# Mutating a nanobody against a YlxR domain-containing protein

The target is a YlxR domain-containing protein: MSGRTRARACPERTCVGCRERAVKADLLRIVAIKDACVPDPRGTLPGRGAYVHPSPVCLDQAVRRRAFTRALRAPGALDTKALRQHVERTMVAEQATR

The starting nanobody, with residues numbered sequentially along the chain: QVQLVESGGGLVQPGGSLRLSCAASGFTFKYASMNWYRQVPGQGLEWVTSISTLGVTAYADSVKGRFTVSRDNPKSTVSLQMNSLKPEDTGVYYCMAKIYSRVRSDHWGQGTQVTVSS

Modelled complex:
Amino acid sequence: MSGRTRARACPERTCVGCRERAVKADLLRIVAIKDACVPDPRGTLPGRGAYVHPSPVCLDQAVRRRAFTRALRAPGALDTKALRQHVERTMVAEQATR
Amino acid sequence: QVQLVESGGGLVQPGGSLRLSCAASGFTFKYASMNWYRQVPGQGLEWVTSISTLGVTAYADSVKGRFTVSRDNPKSTVSLQMNSLKPEDTGVYYCMAKIYSRVRSDHWGQGTQVTVSS
């Protein structure tokens, strides 16, 4: 005997770094603005997005594979400095509790 | 096998300085954020400072301006320079690595005693 009601599915996306599917809420959305990867943690920026775990391993894998350029359909190389800084700051903010 | 070994603790007078070190092995050090915690007698475990994989730092308000964390990735070490020490800094200091791999994991050292007393 089973109920017909199912829990609402959580949206999933593929991390462009590790290529694994994950719950969208666990991933960082990235958009291309000019020639840079811009982190979009609130998901409010317009345009095509790519998703990556906010993790140095997944960032390094994505950069090495040129995954952001491909996923965002950018015409050339994208600067990832701001994205990297965002992720690095998040690491220490997670430990600093108030 | 992940190992974290703290050293540099000891007895020091108020106003003095100590430098703690944490030697890491058994994992890819550059993919870990490194953290210092302390256990003060009669209190819970307290976060002291963190340093990210590329060197971004954060400090508890009680130690800002007195403590400096640093890391040396080629040597797989993290250090804590503690200046202007106060009796309330007394406690056991633990190094903790948060390893960012396919399975995120936290690893703790054994601790080193710091005593600030006249």
């Amino acid at each position: 005997m089973s109920g017909r009601t199912r829990a609402r599915a959580c949206p999933e996306r593929t991390c462009v770094g590790c290529r694994e599917r994950a719950v969208k809420a666990d991933l960082l959305r990235i958009v291309a603005i000019k020639d840079a990867c811009v982190p979009d943690p609130r998901g409010t920026l317009p345009g095509r997005g790519a998703y990556v775990h906010p993790s140095p391993v997944c960032l390094d894998q994505a950069v090495r594979r040129r995954a952001f350029t491909r996923a965002l359909r950018a015409p050339g190389a994208l600067d990832t400095k701001a994205l990297r800084q965002h992720v690095e700051r998040t690491m220490v903010a997670e430990q600093a509790t108030r | 096998q992940v190992q974290l070994v703290e050293s540099g603790g000891g007895l020091v007078q108020p106003g003095g300085s100590l430098r703690l070190s944490c030697a890491a092995s058994g994992f890819t050090f550059k993919y870990a954020s490194m953290n210092w915690y302390r256990q003060v007698p009669g209190q819970g475990l307290e976060w002291v400072t963190s340093i990210s994989t590329l060197g971004v730092t954060a400090y508890a308000d009680s130690v800002k301006g007195r403590f400096t964390v640093s890391r040396d990735n080629p040597k797989s070490t993290v250090s804590l320079q503690m200046n202007s020490l106060k009796p309330e800094d007394t406690g056991v200091y633990y190094c903790m690595a948060k390893i960012y791999s396919r399975v995120r994991s936290d690893h703790w050292g054994q601790g080193t005693q710091v005593t600030v007393s006249s």

All structures and effects on binding here are computed estimates, and none has been tested experimentally.

## 1. T53N, L54D and Y100I

In the T53N/L54D/Y100I variant, the bond with the target is predicted to be far weaker than in the running best, which is the starting design. No reliable pose emerges. Originally, the binder's CDR2 residues T53 and L54 both hydrogen-bond to target E88, while its CDR3 residue Y100 rests against target P56 and M91. Aspartate beside an acid and the loss of an aromatic ring could each hurt.

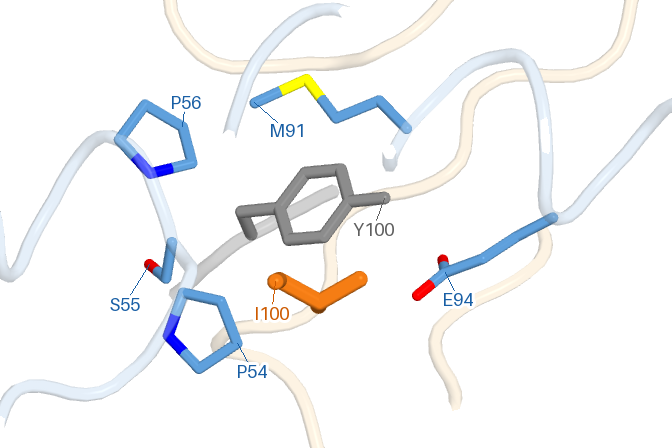
Y100I laid onto the earlier pose, with the old side chain gray, the new one orange, and target residues including P56 and M91 blue. Throughout, dashed lines are the polar contacts of just the one model drawn; the discussion ignores those that don't recur across predictions.

## 2. T53I, L54N and S101V

Note on T53I, L54N and S101V: predicted binding goes down sharply. The model finds no dependable placement. Binder T53 has a hydroxyl for target E88 and a methyl suited to nearby P56 and M91, and isoleucine offers only the nonpolar half of that pairing. Binder S101 has no steady contact to lose.

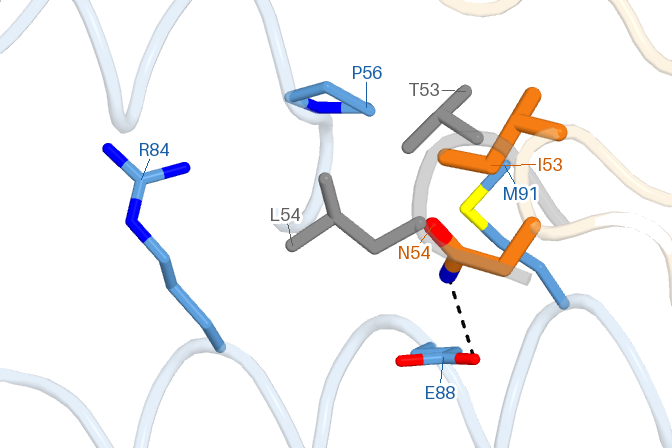
T53I and L54N near target P56, R84, E88 and M91.

## 3. S52Y and L54N

For S52Y with L54N, predicted binding to the target is much lower. The pose is again uncertain. The binder's small S52 hydrogen-bonds to target E88 and nestles against M91, so a tyrosine ring may not fit, though L54N could share the blame.

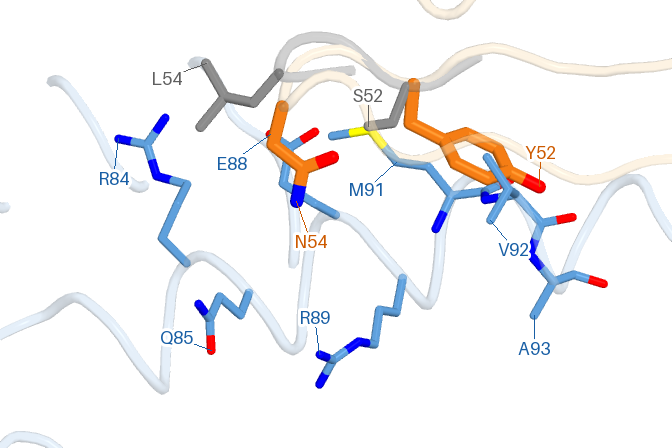
S52Y and L54N laid onto the earlier pose, near target R84, E88 and M91.

## 4. L54E and V56I

In the L54E/V56I variant, the bond with the target is predicted to be stronger than in the running best. Binder E54 keeps leucine's contacts with target R84 and E88, including the backbone hydrogen bond, and I56 covers target E88 and R89 as valine did. Binder Y100 also reaches target S55.

Glutamate may suit the positive R84, although it sits close to the negative E88, and isoleucine adds a little packing surface. The contacts don't single out either one. Both are carried forward.

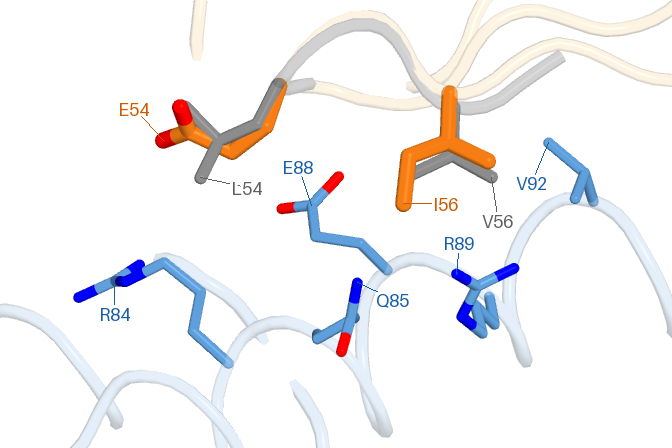
L54E and V56I beside target R84, E88 and R89.

## 5. S52Q and M96L

Note on S52Q and M96L: predicted binding goes down steeply. No convincing pose remains. Binder M96 only grazes target Q95, so suspicion leans toward position 52. Glutamine can donate a hydrogen bond, but may be too long for serine's place beside target E88.

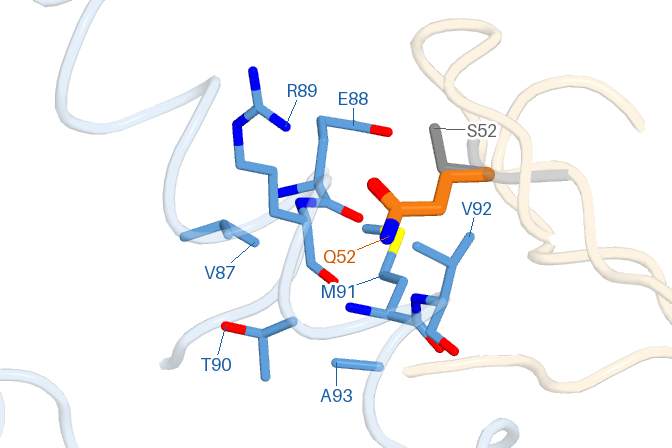
S52Q laid onto the earlier pose, near target E88, M91 and V92.

## 6. S33L and K98G

For S33L with K98G, predicted binding to the target is higher. In CDR1, binder L33 spans target M91 and Q95, where serine reached only M91. Glycine removes a lysine that merely brushed Q95.

Elsewhere, the binder's CDR3 gains contacts: S101 makes a backbone hydrogen bond to target S55, R102 meets C18, and R104 hydrogen-bonds to Q95. Binder W47, S50 and S52 lose packing against target Q95, V92 and M91, respectively. Leucine plausibly fills space while glycine lets the loop settle, and the pair joins the running best.

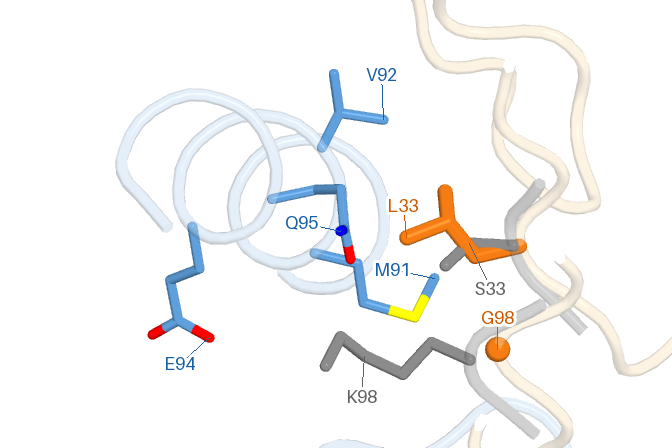
S33L and K98G near target M91, V92 and Q95.

## 7. S50W and S52K

In the S50W/S52K variant, the bond with the target is predicted to be far weaker than in the running best. The binder cannot be placed reliably. Its S50 only skims target V92 and Q95, and S52 bonds to E88. Lysine would complement that acid's charge, but two large side chains probably crowd this face of the helix.

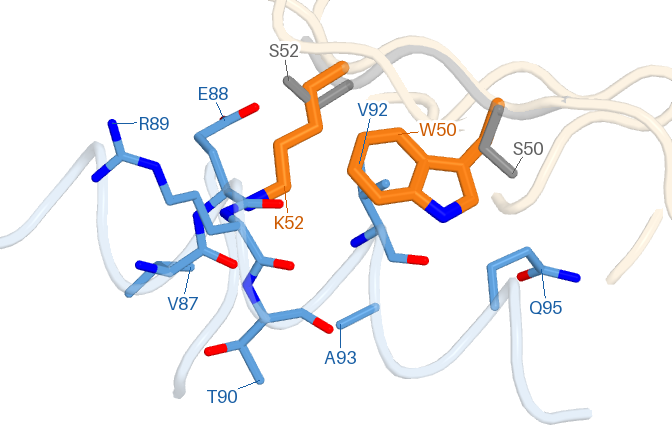
S50W and S52K laid onto the earlier pose, near target E88, V92 and Q95.

## 8. R104F and D106N

Note on R104F and D106N: predicted binding goes down a long way. Binder R104 had hydrogen-bonded to target Q95, which phenylalanine hardly reaches. Neutral N106 gives up aspartate's salt bridge to target R98, and binder R102 loses target C18. Removing R104 also removes a positive charge near target R98, but that apparently cannot repay the lost polar bonds.

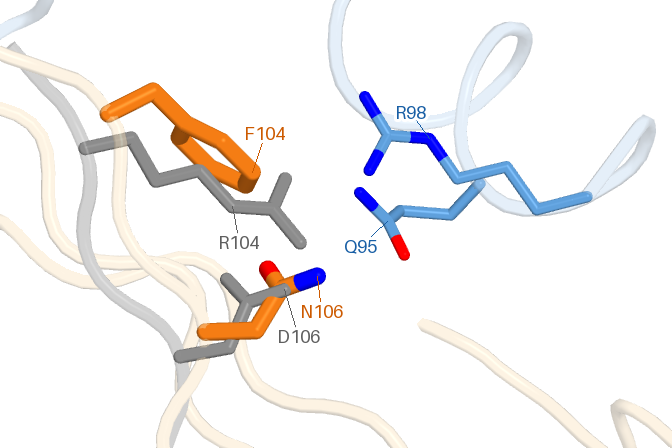
R104F and D106N near target Q95 and R98.

## 9. A58L, V103T and S105K

For A58L, V103T and S105K together, predicted binding to the target is higher. Binder L58 in CDR2 lies against target V92, which alanine scarcely reached. Nearby, binder S50 regains V92, and S52 and T53 pack against target M91.

Positions 103 and 105 have no steady target contact before or after. Better hydrophobic packing from leucine is the likeliest explanation, though it is not isolated here. All three mutations enter the running best.

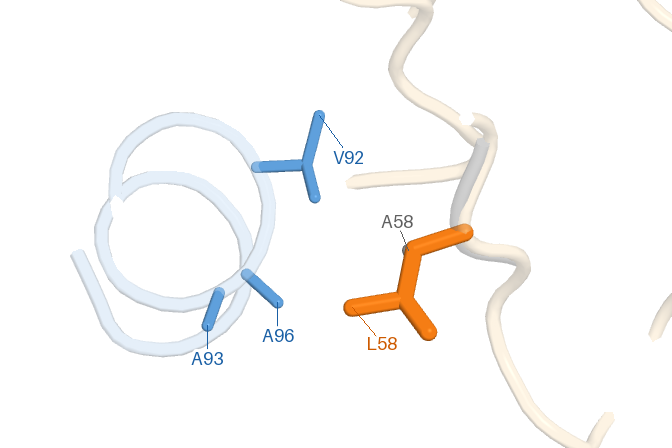
A58L beside target V92, A93 and A96.

## 10. N35M and S52D

In the N35M/S52D variant, the bond with the target is predicted to be far weaker than in the running best. The binder adopts a different pose. Its residue 35 moves from target Q95 to P56 and D60, while residue 52 leaves E88 and M91 for a salt bridge with R64. Repulsion between aspartate and target E88 may help drive the move.

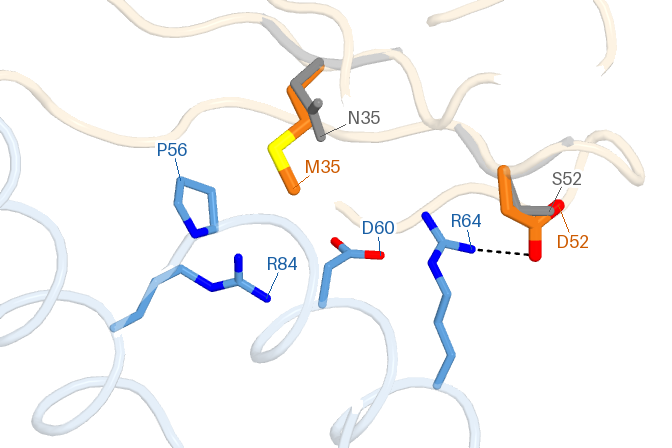
N35M and S52D near target P56, D60 and R64, with the old binder laid onto the new pose.

## 11. Y31K and R102N

Note on Y31K and R102N: predicted binding goes down markedly. Binder Y31 had covered target P56 and V57 and hydrogen-bonded to D60. Lysine forms a salt bridge with D60 but loses that packing. Binder N102 keeps target C18, loses H53, and trades the E20 salt bridge for a hydrogen bond.

The binder's S52 and T53 also slip off target M91, and S101 loses its bond to S55. One new charge pair seems poor compensation.

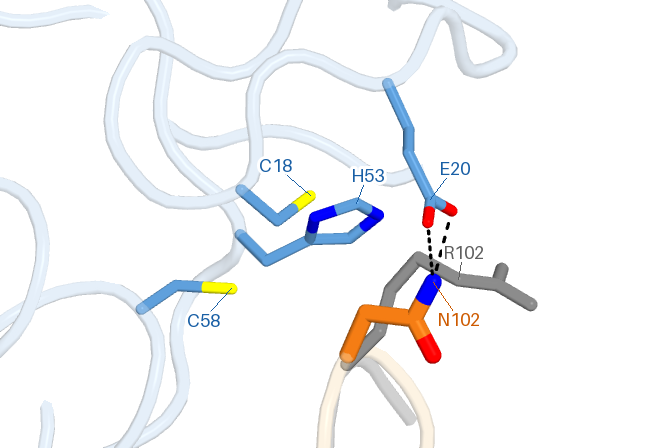
R102N beside target C18, E20 and H53.

## 12. Y31N and R104G

For Y31N with R104G, predicted binding to the target is much lower. Binder N31 just brushes target V57, giving up tyrosine's hold on P56 and D60, and G104 cannot make arginine's bond to target Q95. Binder L33 gains target V92, but S52 and T53 lose M91 and S101 loses S55. Both replacements look too short for these jobs.

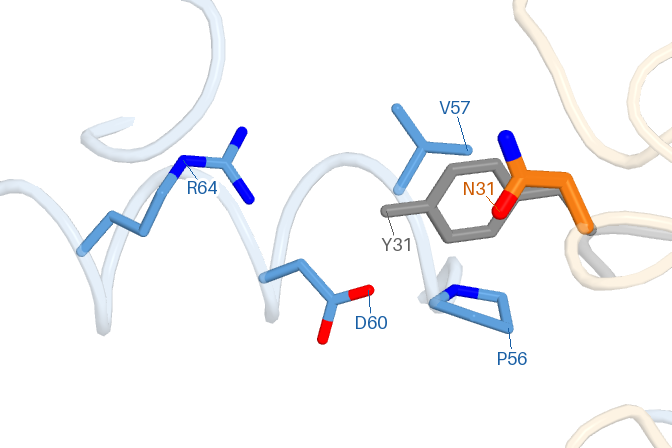
Y31N near target P56, V57 and D60.

## 13. N35G, S52G and I56V

In the N35G/S52G/I56V variant, the bond with the target is predicted to be far weaker than in the running best. Binder G35 retains little contact with target Q95. The hydrogen bonds from binder positions 52 and 53 to target E88 vanish, and S50 leaves V92.

Binder V56 loses target R89 but adds a backbone bond to E88, while L33 gains V92 and Y37 gains contacts with Q95. These apparently fall short. Smallness alone may not suffice at position 52, where serine also supplies a hydroxyl.

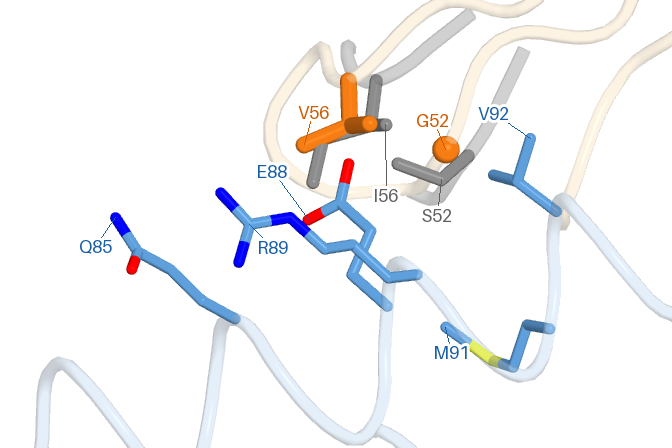
S52G and I56V near target E88, R89, M91 and V92.

## 14. L58K and Y100W

Note on L58K and Y100W: predicted binding goes down. Binder K58 keeps target V92 and extends to A93 and A96, and W100 keeps tyrosine's partners, target S55, P56 and M91. However, binder S52 and T53 lose M91, even as E54 moves clear of E88's charge. Lysine may be a poor match for this nonpolar patch, or the larger ring may shift the fit.

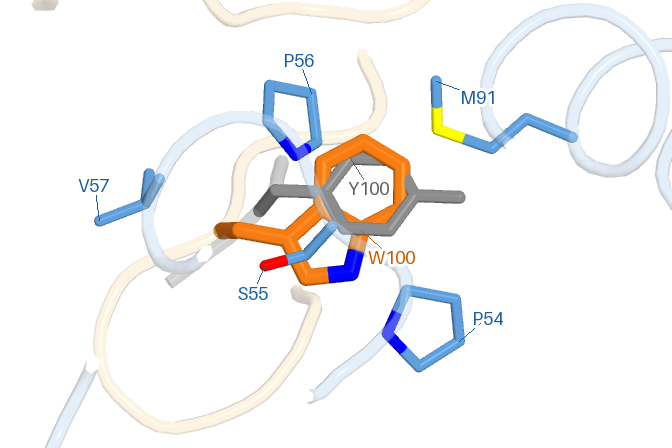
Y100W against target S55, P56 and M91.

## 15. L33F and Y100F

For L33F with Y100F, predicted binding to the target is much lower. Binder F33 still meets target M91 and Q95, and F100 still meets S55, P56 and M91. Only the packing of binder S52 on M91 disappears, so the contacts don't explain a drop this large.

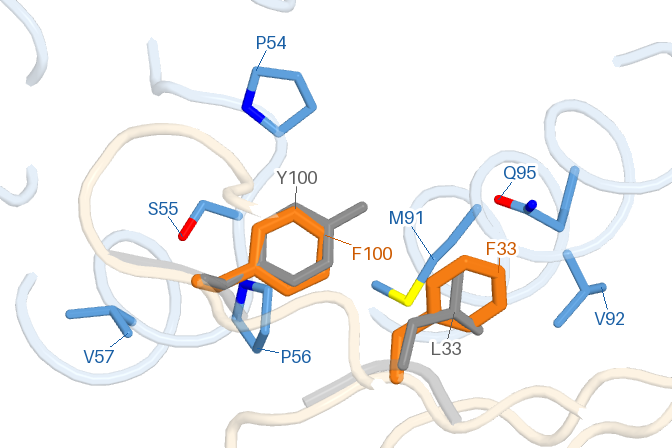
L33F and Y100F around target S55, P56, M91 and Q95.

## 16. L33A, L58A and T103V

In the L33A/L58A/T103V variant, the bond with the target is predicted to be weaker than in the running best. Binder A33 keeps target M91 but loses Q95, A58 still touches V92, and position 103 stays out of contact. Binder W47 picks up target Q95, while R104 loses its bond to Q95 and D106 its bridge to R98. The alanines probably fill the interface less well than the leucines.

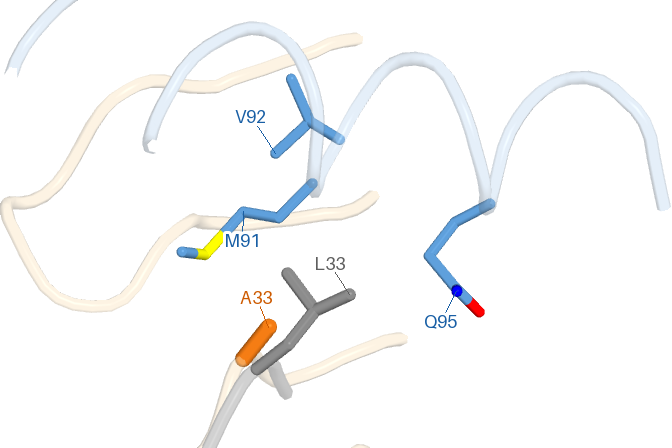
L33A near target M91, V92 and Q95.

## 17. Y31R, L58S and S101Y

Note on Y31R, L58S and S101Y: predicted binding goes down sharply. Binder R31 keeps target P56 and forms a salt bridge with D60, but loses V57. Binder Y101 preserves the backbone bond to target S55. With S58 only skimming target V92 and A96, binder S50 also leaves V92, and S52 and T53 leave M91. Lost nonpolar packing again seems to outweigh a new charge pair.

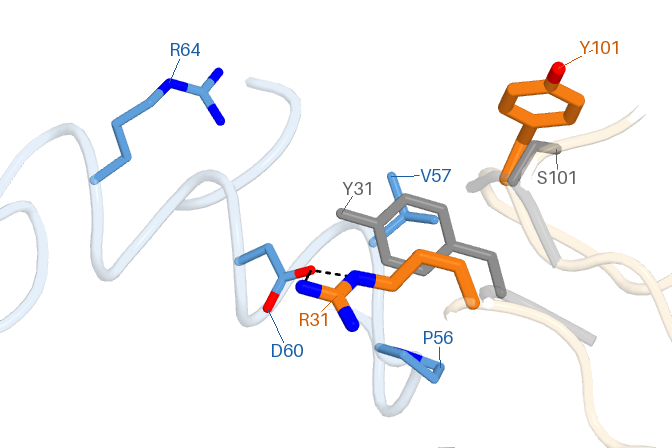
Y31R and S101Y, with target P56, V57, D60 and R64.

## 18. L58A, G98R and S101T

For L58A, G98R and S101T together, predicted binding to the target is much lower. Binder A58 hardly reaches target V92, and T101 loses the bond to target S55. The binder's new R98 hydrogen-bonds to target Q95 but approaches the target's own R98, a likely repulsion. Binder W47 gains target Q95, while S50 loses V92 and S52 and T53 lose M91, suggesting a looser fit along the helix.

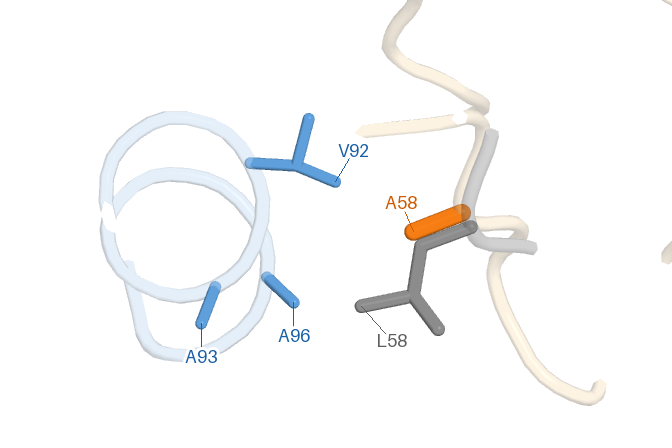
L58A near target V92, A93 and A96.

## 19. K30R, I99G and S101T

In the K30R/I99G/S101T variant, the bond with the target is predicted to be far weaker than in the running best. Binder K30 and I99 had no steady contacts; R30 makes none, and G99 only grazes target M91. Binder T101 trades the bond to target S55 for a faint touch on V57. Binder Y100 also loses S55, and S52 and T53 lose M91. Glycine's flexibility or threonine's branching may reshape CDR3.

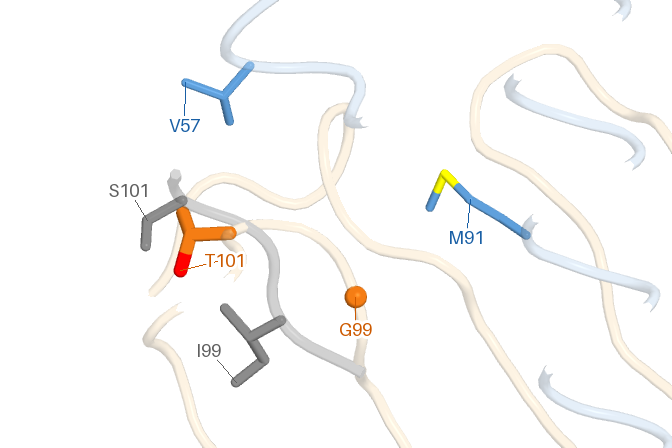
I99G and S101T near target V57 and M91.

## What this target wants

The best design overall is variant 9, which carries S33L, L54E, V56I, A58L, K98G, V103T and S105K. Its modeled interface is confident, and it is predicted to bind far better than the start.

Its sequence is: QVQLVESGGGLVQPGGSLRLSCAASGFTFKYALMNWYRQVPGQGLEWVTSISTEGITLYADSVKGRFTVSRDNPKSTVSLQMNSLKPEDTGVYYCMAGIYSRTRKDHWGQGTQVTVSS

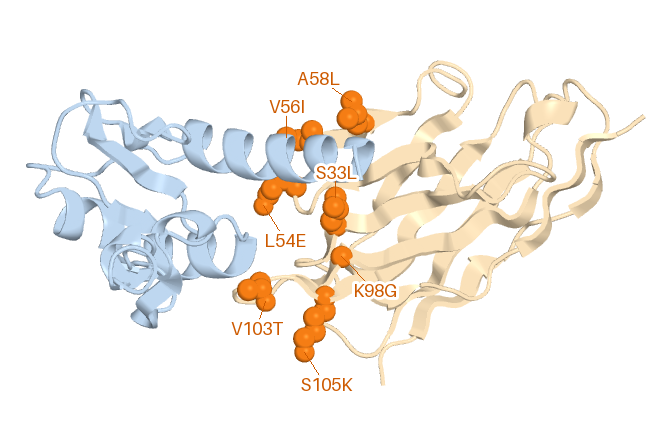
The final complex, with the target pale blue, the binder pale orange, and side chains that differ from the start shown as orange spheres.

Every variant combines mutations, so preferences at single positions are inferences. Along the target's helix from R84 to A96, the predictions favor small hydroxyl-bearing binder residues, S52 and T53, to hydrogen-bond with target E88 and fit against M91. Around them, they favor medium aliphatic side chains: L33 on target M91 and Q95, I56 on E88 and R89, and L58 on V92. Binder E54 is accommodated beside target R84, and N35 and Y37 hold target Q95.

Around target P56, the predictions favor tyrosines at binder positions 31 and 100, with Y31 also bonding to target D60. In CDR3, they favor glycine at 98, serine at 101 with its backbone bond to target S55, and charged residues with partners: binder R102 for target E20, R104 for Q95, and D106 for R98.

They disfavor enlarging, charging or stripping the binder's serine at 52, shrinking or replacing its leucines at 33 and 58, trading Y31's ring for a salt bridge, and removing the polar anchors in CDR3.